Shaping a nanobody against ribosome-binding factor A

The starting design is a nanobody modelled against ribosome-binding factor A from the Parcubacteria group. The outcomes below, like the structures, come from computation and have not been measured in an experiment.

Target sequence: MKERRRERLASFIREELPDFFKQEFDVLVNVLISILHIEITESGARTDVFVSVFPDDHKEQVAKALKMRENKAAHFLRSRLRSKYAPAVRFHVR

Starting nanobody: QVQLQESGGGLVQAGGSLRLSCAASGNSISNYAIGWYRQAPGKEREFVAAIDSGGSTKYADSVKGRFTISRDNAKNTVYLQMNSLKPEDTAVYYCASALATYWGQGTQVTVSS

The two are predicted to dock like this:
């Protein structure tokens, strides 16, 4: 995948993925989940999403919840891209 | 969806002060945690400070004692008061809501030595 296309895809994902967080965690208004950085592999097969969580005592619970939802996140992004293919999604809580 | 707009950045000499604003629209932020993050060229975004709905705060170690986060729910705004600024504070500063609101363009802070 060309680097410019990867950059555009990462920007799109950064803009769309917050809706997924809102959908999945809408009762957690006093917990901050924020996207720090997105990396897409050269092949375009995987998207690594790096997030922060505040307050810190919610980090482990949110990390577990995000990991359980990686496939759902991939399907969410596929539908927003109107694509036959969705990259795999991996969440990393910092 | 809450929309956040950062402002208040600029060029300042080391030792100086700036106050950043994170103005919210589209919904009240009174029940939301709000955070400030910054990104210098070639680096990942890093956490700076956060405030929850009850007023509890957290700061990155690199800014403790120099930066103060506060909220004014009547103005639907969160502030970052930055004192004793250092060249390493140079970055684009972004605010974010609890629901991972969009990273906008941010506000540039440049601290000259």
């Amino acid at each position: 995948m060309k680097e410019r296309r990867r950059e555009r895809l990462a920007s799109f994902i950064r803009e769309e993925l917050p809706d997924f967080f809102k959908q999945e965690f809408d009762v957690l208004v006093n917990v901050l989940i924020s996207i720090l950085h997105i990396e897409i592999t050269e092949s375009g097969a995987r998207t690594d999403v790096f997030v922060s969580v505040f307050p810190d005592d919610h980090k482990e619970q949110v990390a577990k919840a995000l990991k359980m939802r990686e496939n759902k996140a991939a399907h969410f992004l596929r539908s927003r891209l109107r694509s036959k293919y969705a990259p795999a999604v991996r969440f990393h809580v910092r | 969806q809450v929309q956040l707009q950062e402002s208040g950045g600029g060029l300042v000499q080391a030792g100086g002060s700036l106050r950043l604003s994170c103005a919210a629209s589209g919904n009240s932020i009174s029940n939301y945690a709000i955070g400030w993050y910054r990104q210098a060229p070639g680096k990942e975004r890093e956490f700076v400070a956060a405030i929850d709905s009850g007023g509890s705060t957290k700061y990155a170690d690199s800014v403790k004692g120099r930066f103060t986060i506060s909220r004014d729910n009547a103005k639907n705004t969160v502030y970052l008061q930055m004192n004793s600024l250092k060249p390493e504070d140079t970055a684009v500063y972004y605010c974010a809501s609890a629901l991972a609101t969009y990273w906008g363009q941010g506000t540039q802070v440049t601290v000259s030595s």

Residues are numbered sequentially along each chain, not by an antibody scheme. The nanobody's CDR1 loop lies against the target's Val29 and Asn30, CDR2 against Phe54, and CDR3 against Val29 and Lys22. Framework residues Tyr37 and Trp103 rest on the target strand around Ser34. This design is our first baseline, and each mutant is built on and compared with the best design so far.

What happens with phenylalanine in place of Ala98, in CDR3? Predicted binding stays about the same. Alanine rests on the target's Val29, whereas the ring meets Phe25, so one nonpolar contact seems simply to replace another.

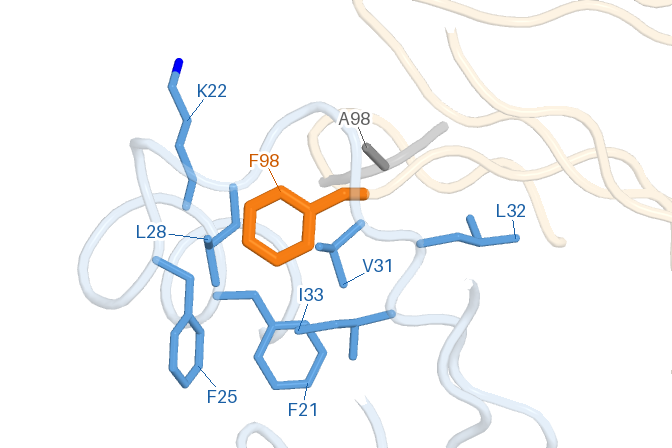
Phenylalanine in place of Ala98 near target Phe21, Phe25 and Val31, with the old side chain gray, the new one orange and target residues blue. The close-ups each come from a single predicted structure, whose polar contacts are dashed; the text goes by what most predictions agree on, which may be fewer bonds.

How about tyrosine in place of Gly35, in CDR1, together with leucine in place of Ala98? The pair is predicted to weaken binding. Originally Gly35 grazes the target's Leu32 and Ala98 meets Val29, but the mutant has no reliable pose, and this result alone cannot separate the two changes.

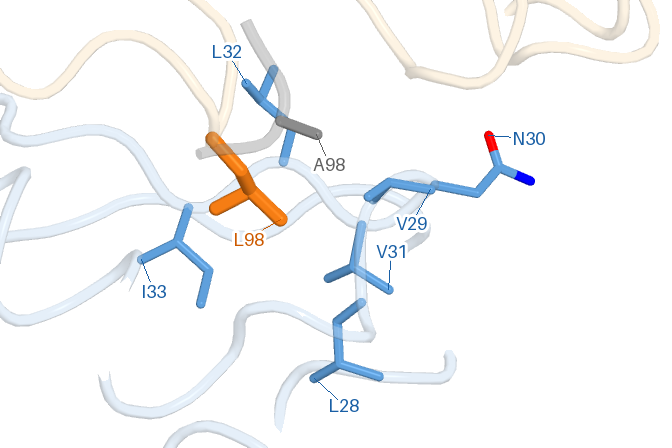
Leucine in place of Ala98, laid onto the earlier pose, near target Val29, Val31 and Leu32.

Does asparagine in place of Ile34, in CDR1, matter? It leaves predicted binding essentially unchanged. Either side chain only brushes the target's Leu32, which suggests that this position contributes little to the interface.

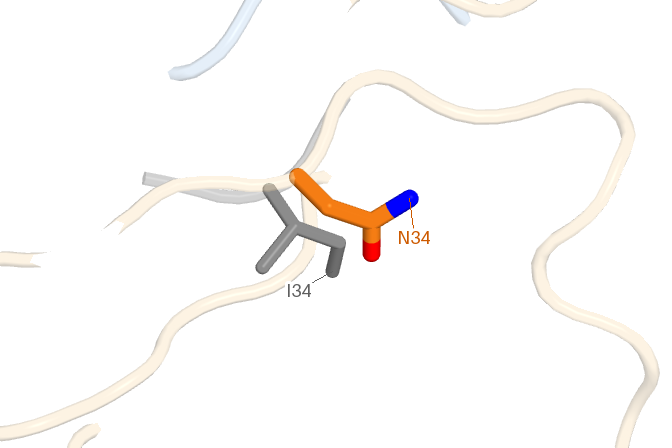
Asparagine in place of Ile34, with no target residue close enough to be drawn.

What about arginine in place of Ala98? The prediction hardly moves. Arginine keeps the contact with the target's Val29, adds a salt bridge and hydrogen bond to Asp26, and pairs backbones with Ile33. The cost of pulling a charge out of water may offset these gains.

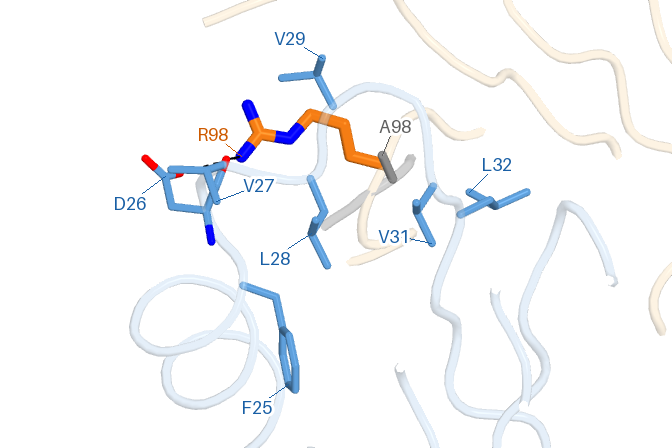
Arginine in place of Ala98, near target Phe25, Asp26 and Val29.

Suppose we put isoleucine in place of Ala33, in CDR1, and serine in place of Ala96, in CDR3? Weaker binding is predicted. Ala33 forms a backbone hydrogen bond with the target's Val29 and nestles against Asn30 and Phe54, while Ala96 skims Leu32 and Ser34. The mutant cannot be placed with confidence, and either change could be responsible.

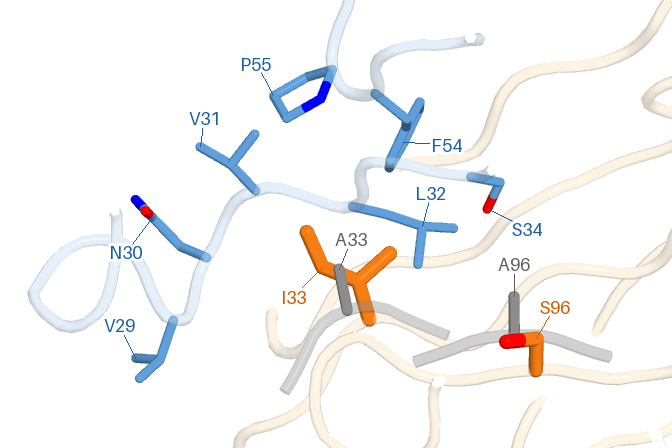
Isoleucine in place of Ala33 and serine in place of Ala96, near target Val29, Leu32, Ser34 and Phe54.

What does aspartate in place of Gly35 do? It is predicted to weaken binding, and no dependable pose emerges. Glycine lies just against the target's Leu32. Since tyrosine here was also part of a mutant that lost ground, there may be little room for a side chain.

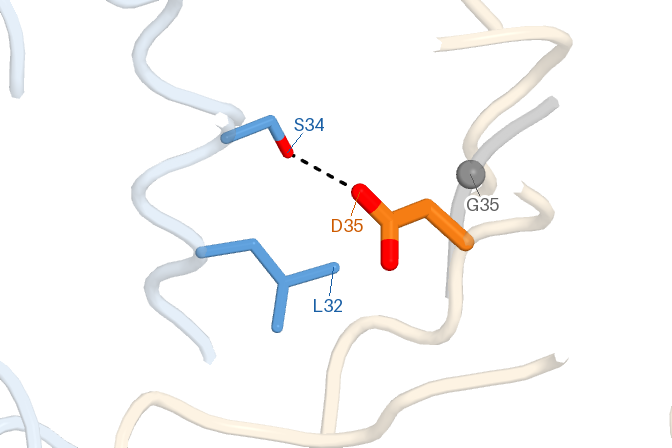
Aspartate in place of Gly35, near target Leu32 and Ser34.

And tyrosine in place of Asp52, in CDR2? This change is expected to weaken binding. Aspartate sits against the target's Phe54, but tyrosine yields no trustworthy pose. Aromatic rings often pair well, yet this one may be too bulky for the space.

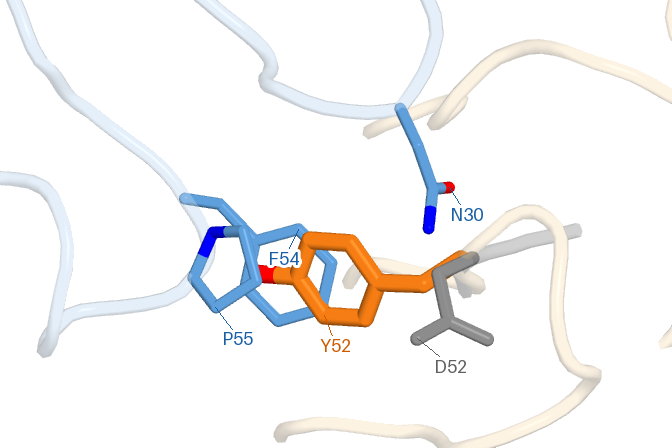
Tyrosine in place of Asp52, laid onto the earlier pose, near target Asn30, Phe54 and Pro55.

What comes of arginine in place of Ser97, in CDR3? Computed binding holds level. Like serine, arginine only grazes the target's Leu32. Nearby, the nanobody's Leu99 gains contact with target Ile33, and its Thr101 with Pro18 and Lys22, without evident benefit.

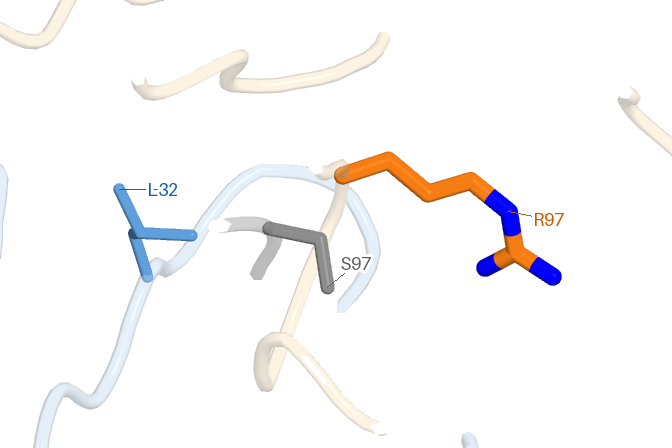
Arginine in place of Ser97, beside target Leu32.

What if we combine proline in place of Ala33 with threonine in place of Ala100, in CDR3? No real difference in binding is predicted. Proline, which has no backbone NH, loses the hydrogen bond to the target's Val29 but adds Val31 and Leu32 to the contacts with Asn30 and Phe54. Position 100 stays marginal, trading light touches on Pro18 and Ile33 for one on Lys22.

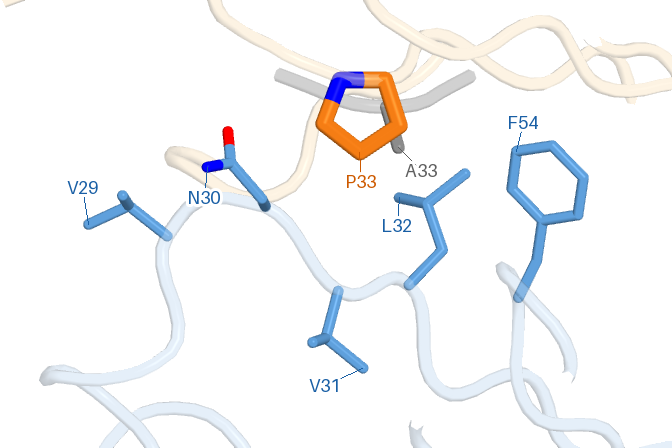
Proline in place of Ala33, near target Val29, Asn30, Leu32 and Phe54.

How does leucine in place of Ala98 fare alone? It is predicted to strengthen binding and becomes the baseline. Leucine leaves the target's Val29 and lightly touches Phe25, Leu28, Val31, Leu32 and Ile33, while the nanobody's Tyr37 loses its contact with Leu32. Such faint contacts explain little, though leucine may fit this greasy patch better than a rigid ring or a charge. The result also points to Tyr35 as the liability in the earlier pair.

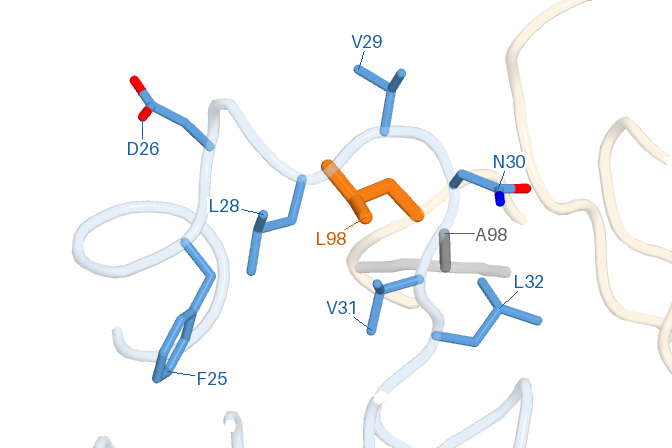
Leucine in place of Ala98, near target Phe25, Leu28, Val31 and Leu32.

Next door, what about glutamine in place of Leu99? This is predicted to strengthen binding greatly, and we carry it forward. Leucine merely leans on the target's Lys22 and Asp26. Glutamine hydrogen-bonds to the backbone of Asp26, bonds through its own backbone to Lys22, and rests on Val29, while the nanobody's Leu98 now reaches Phe21. A neutral amide probably suits the exposed backbone of this target loop.

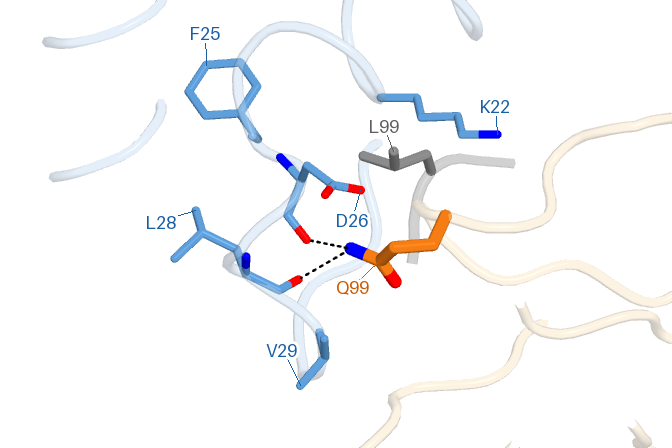
Glutamine in place of Leu99, with the old binder laid onto the new pose, near target Lys22, Asp26 and Val29.

What is the effect of isoleucine in place of Thr101, in CDR3? Predicted binding is much as before, so the baseline stands. Threonine skims the target's Pro18 and Asp19, whereas isoleucine settles on Pro18, and the nanobody's Leu98 gains Lys22 and Val31. The extra packing is apparently too little to count.

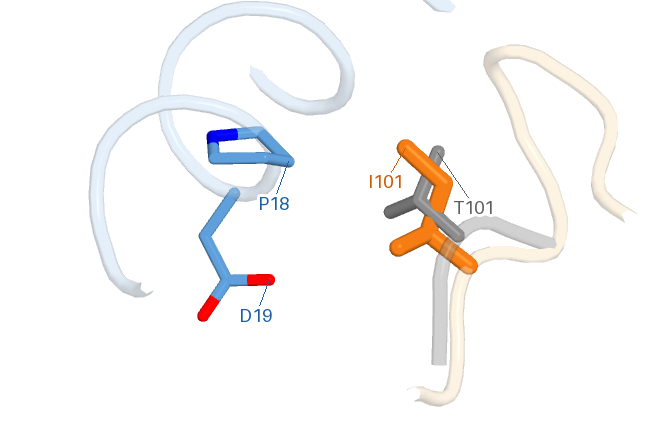
Isoleucine in place of Thr101, near target Pro18 and Asp19.

What follows from methionine in place of Ala33 plus tyrosine in place of Gln99? Together they are predicted to weaken binding severely, leaving no credible pose. In the baseline, Ala33 fits among the target's Asn30, Val31, Leu32 and Phe54, and Gln99 bonds to Lys22 and Asp26. Crowding at the first site, loss of the amide at the second, or both could be the cause.

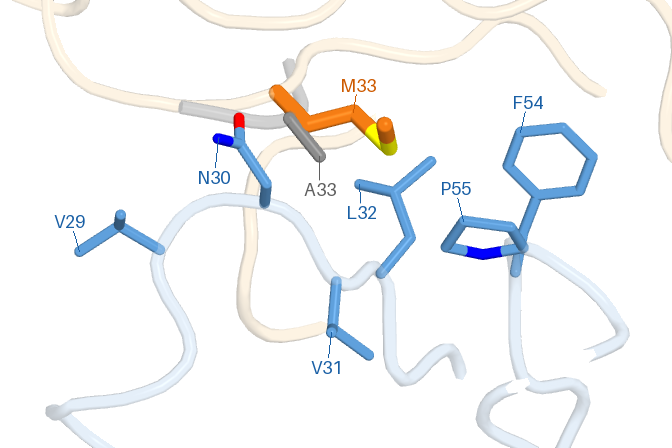
Methionine in place of Ala33, near target Asn30, Val31, Leu32 and Phe54.

Now take arginine in place of Ser56, in CDR2, with isoleucine in place of Thr101: what results? The pair is predicted to strengthen binding, and both changes enter the baseline. Where serine only brushes the target's Phe54, arginine lies on Pro55 and forms a salt bridge with Asp57. The nanobody's Asp52 also gains Asn30, while Ile101 and Leu98 pack as they did with isoleucine alone. Because that single change made no difference, arginine probably supplies the gain.

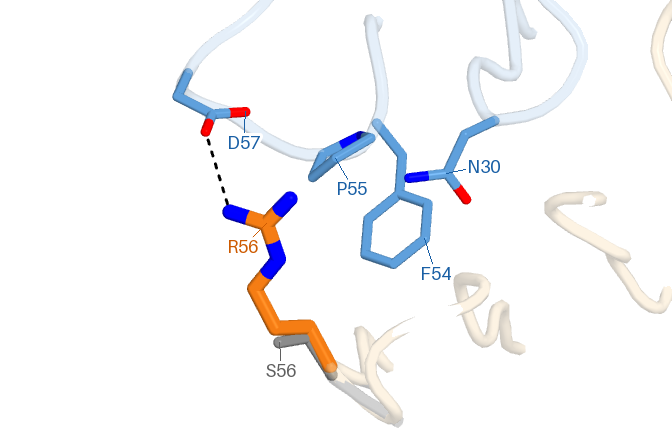
Arginine in place of Ser56, near target Phe54, Pro55 and Asp57.

How does lysine in place of Gln99 compare? It is predicted to weaken binding. Glutamine's hydrogen bonds to the target's Lys22 and the backbones of Asp26 and Leu28 give way to glancing contacts, with no salt bridge to Asp26. The nanobody's Ala33, Asp52 and Leu98 lose contacts too, suggesting that the amide steadies the wider interface.

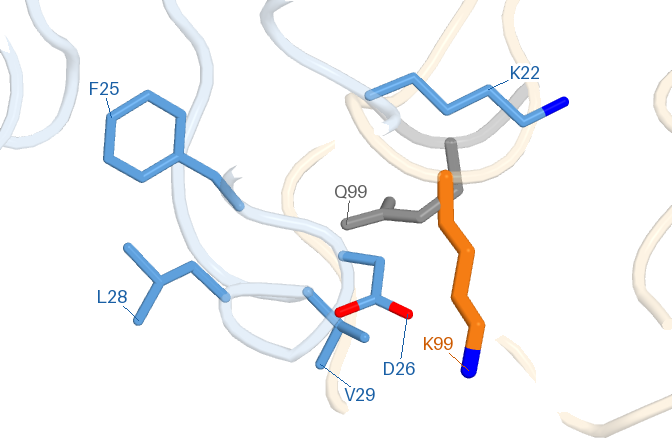
Lysine in place of Gln99, near target Lys22, Asp26 and Leu28.

What about valine in place of Leu98? Binding is predicted to weaken sharply. Leucine by now nestles among the target's Phe21, Lys22, Phe25, Val31 and Ile33, but valine meets only Val29. The nanobody's Gln99 loses its bonds to Lys22 and Leu28, and its Asp52 leaves Asn30. Valine, shorter and branched closer to the backbone, seems unable to reach the patch.

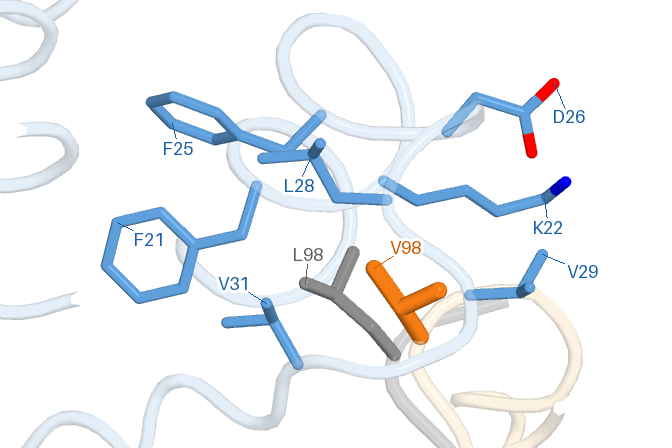
Valine in place of Leu98, near target Phe21, Phe25, Val29 and Val31.

The best design overall carries Arg56, Leu98, Gln99 and Ile101. Its modelled interface is confident, and it is predicted to bind far more strongly than the start.

Final nanobody: QVQLQESGGGLVQAGGSLRLSCAASGNSISNYAIGWYRQAPGKEREFVAAIDSGGRTKYADSVKGRFTISRDNAKNTVYLQMNSLKPEDTAVYYCASLQAIYWGQGTQVTVSS

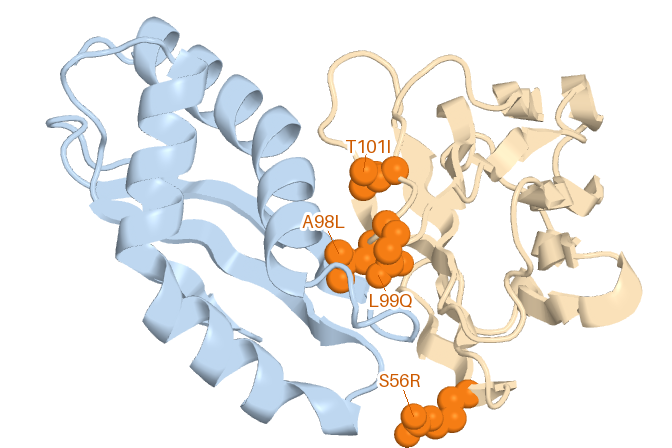
The final complex, with the target pale blue, the binder pale orange and side chains that differ from the start as orange spheres.

So what does this target want? The predictions favor leucine at nanobody position 98, reaching the target's hydrophobic patch around Phe21, Phe25, Val31 and Ile33, beside glutamine at 99 to hydrogen-bond with the backbone of Asp26 and Leu28. They also favor arginine at 56, facing the target's Asp57, with isoleucine at 101 apparently optional. They support keeping the nanobody's Gly35 and Asp52 and, less certainly, a compact residue at 33, next to the target's Phe54. They argue against valine at 98, lysine at 99, tyrosine at 52, and charge or bulk at 35.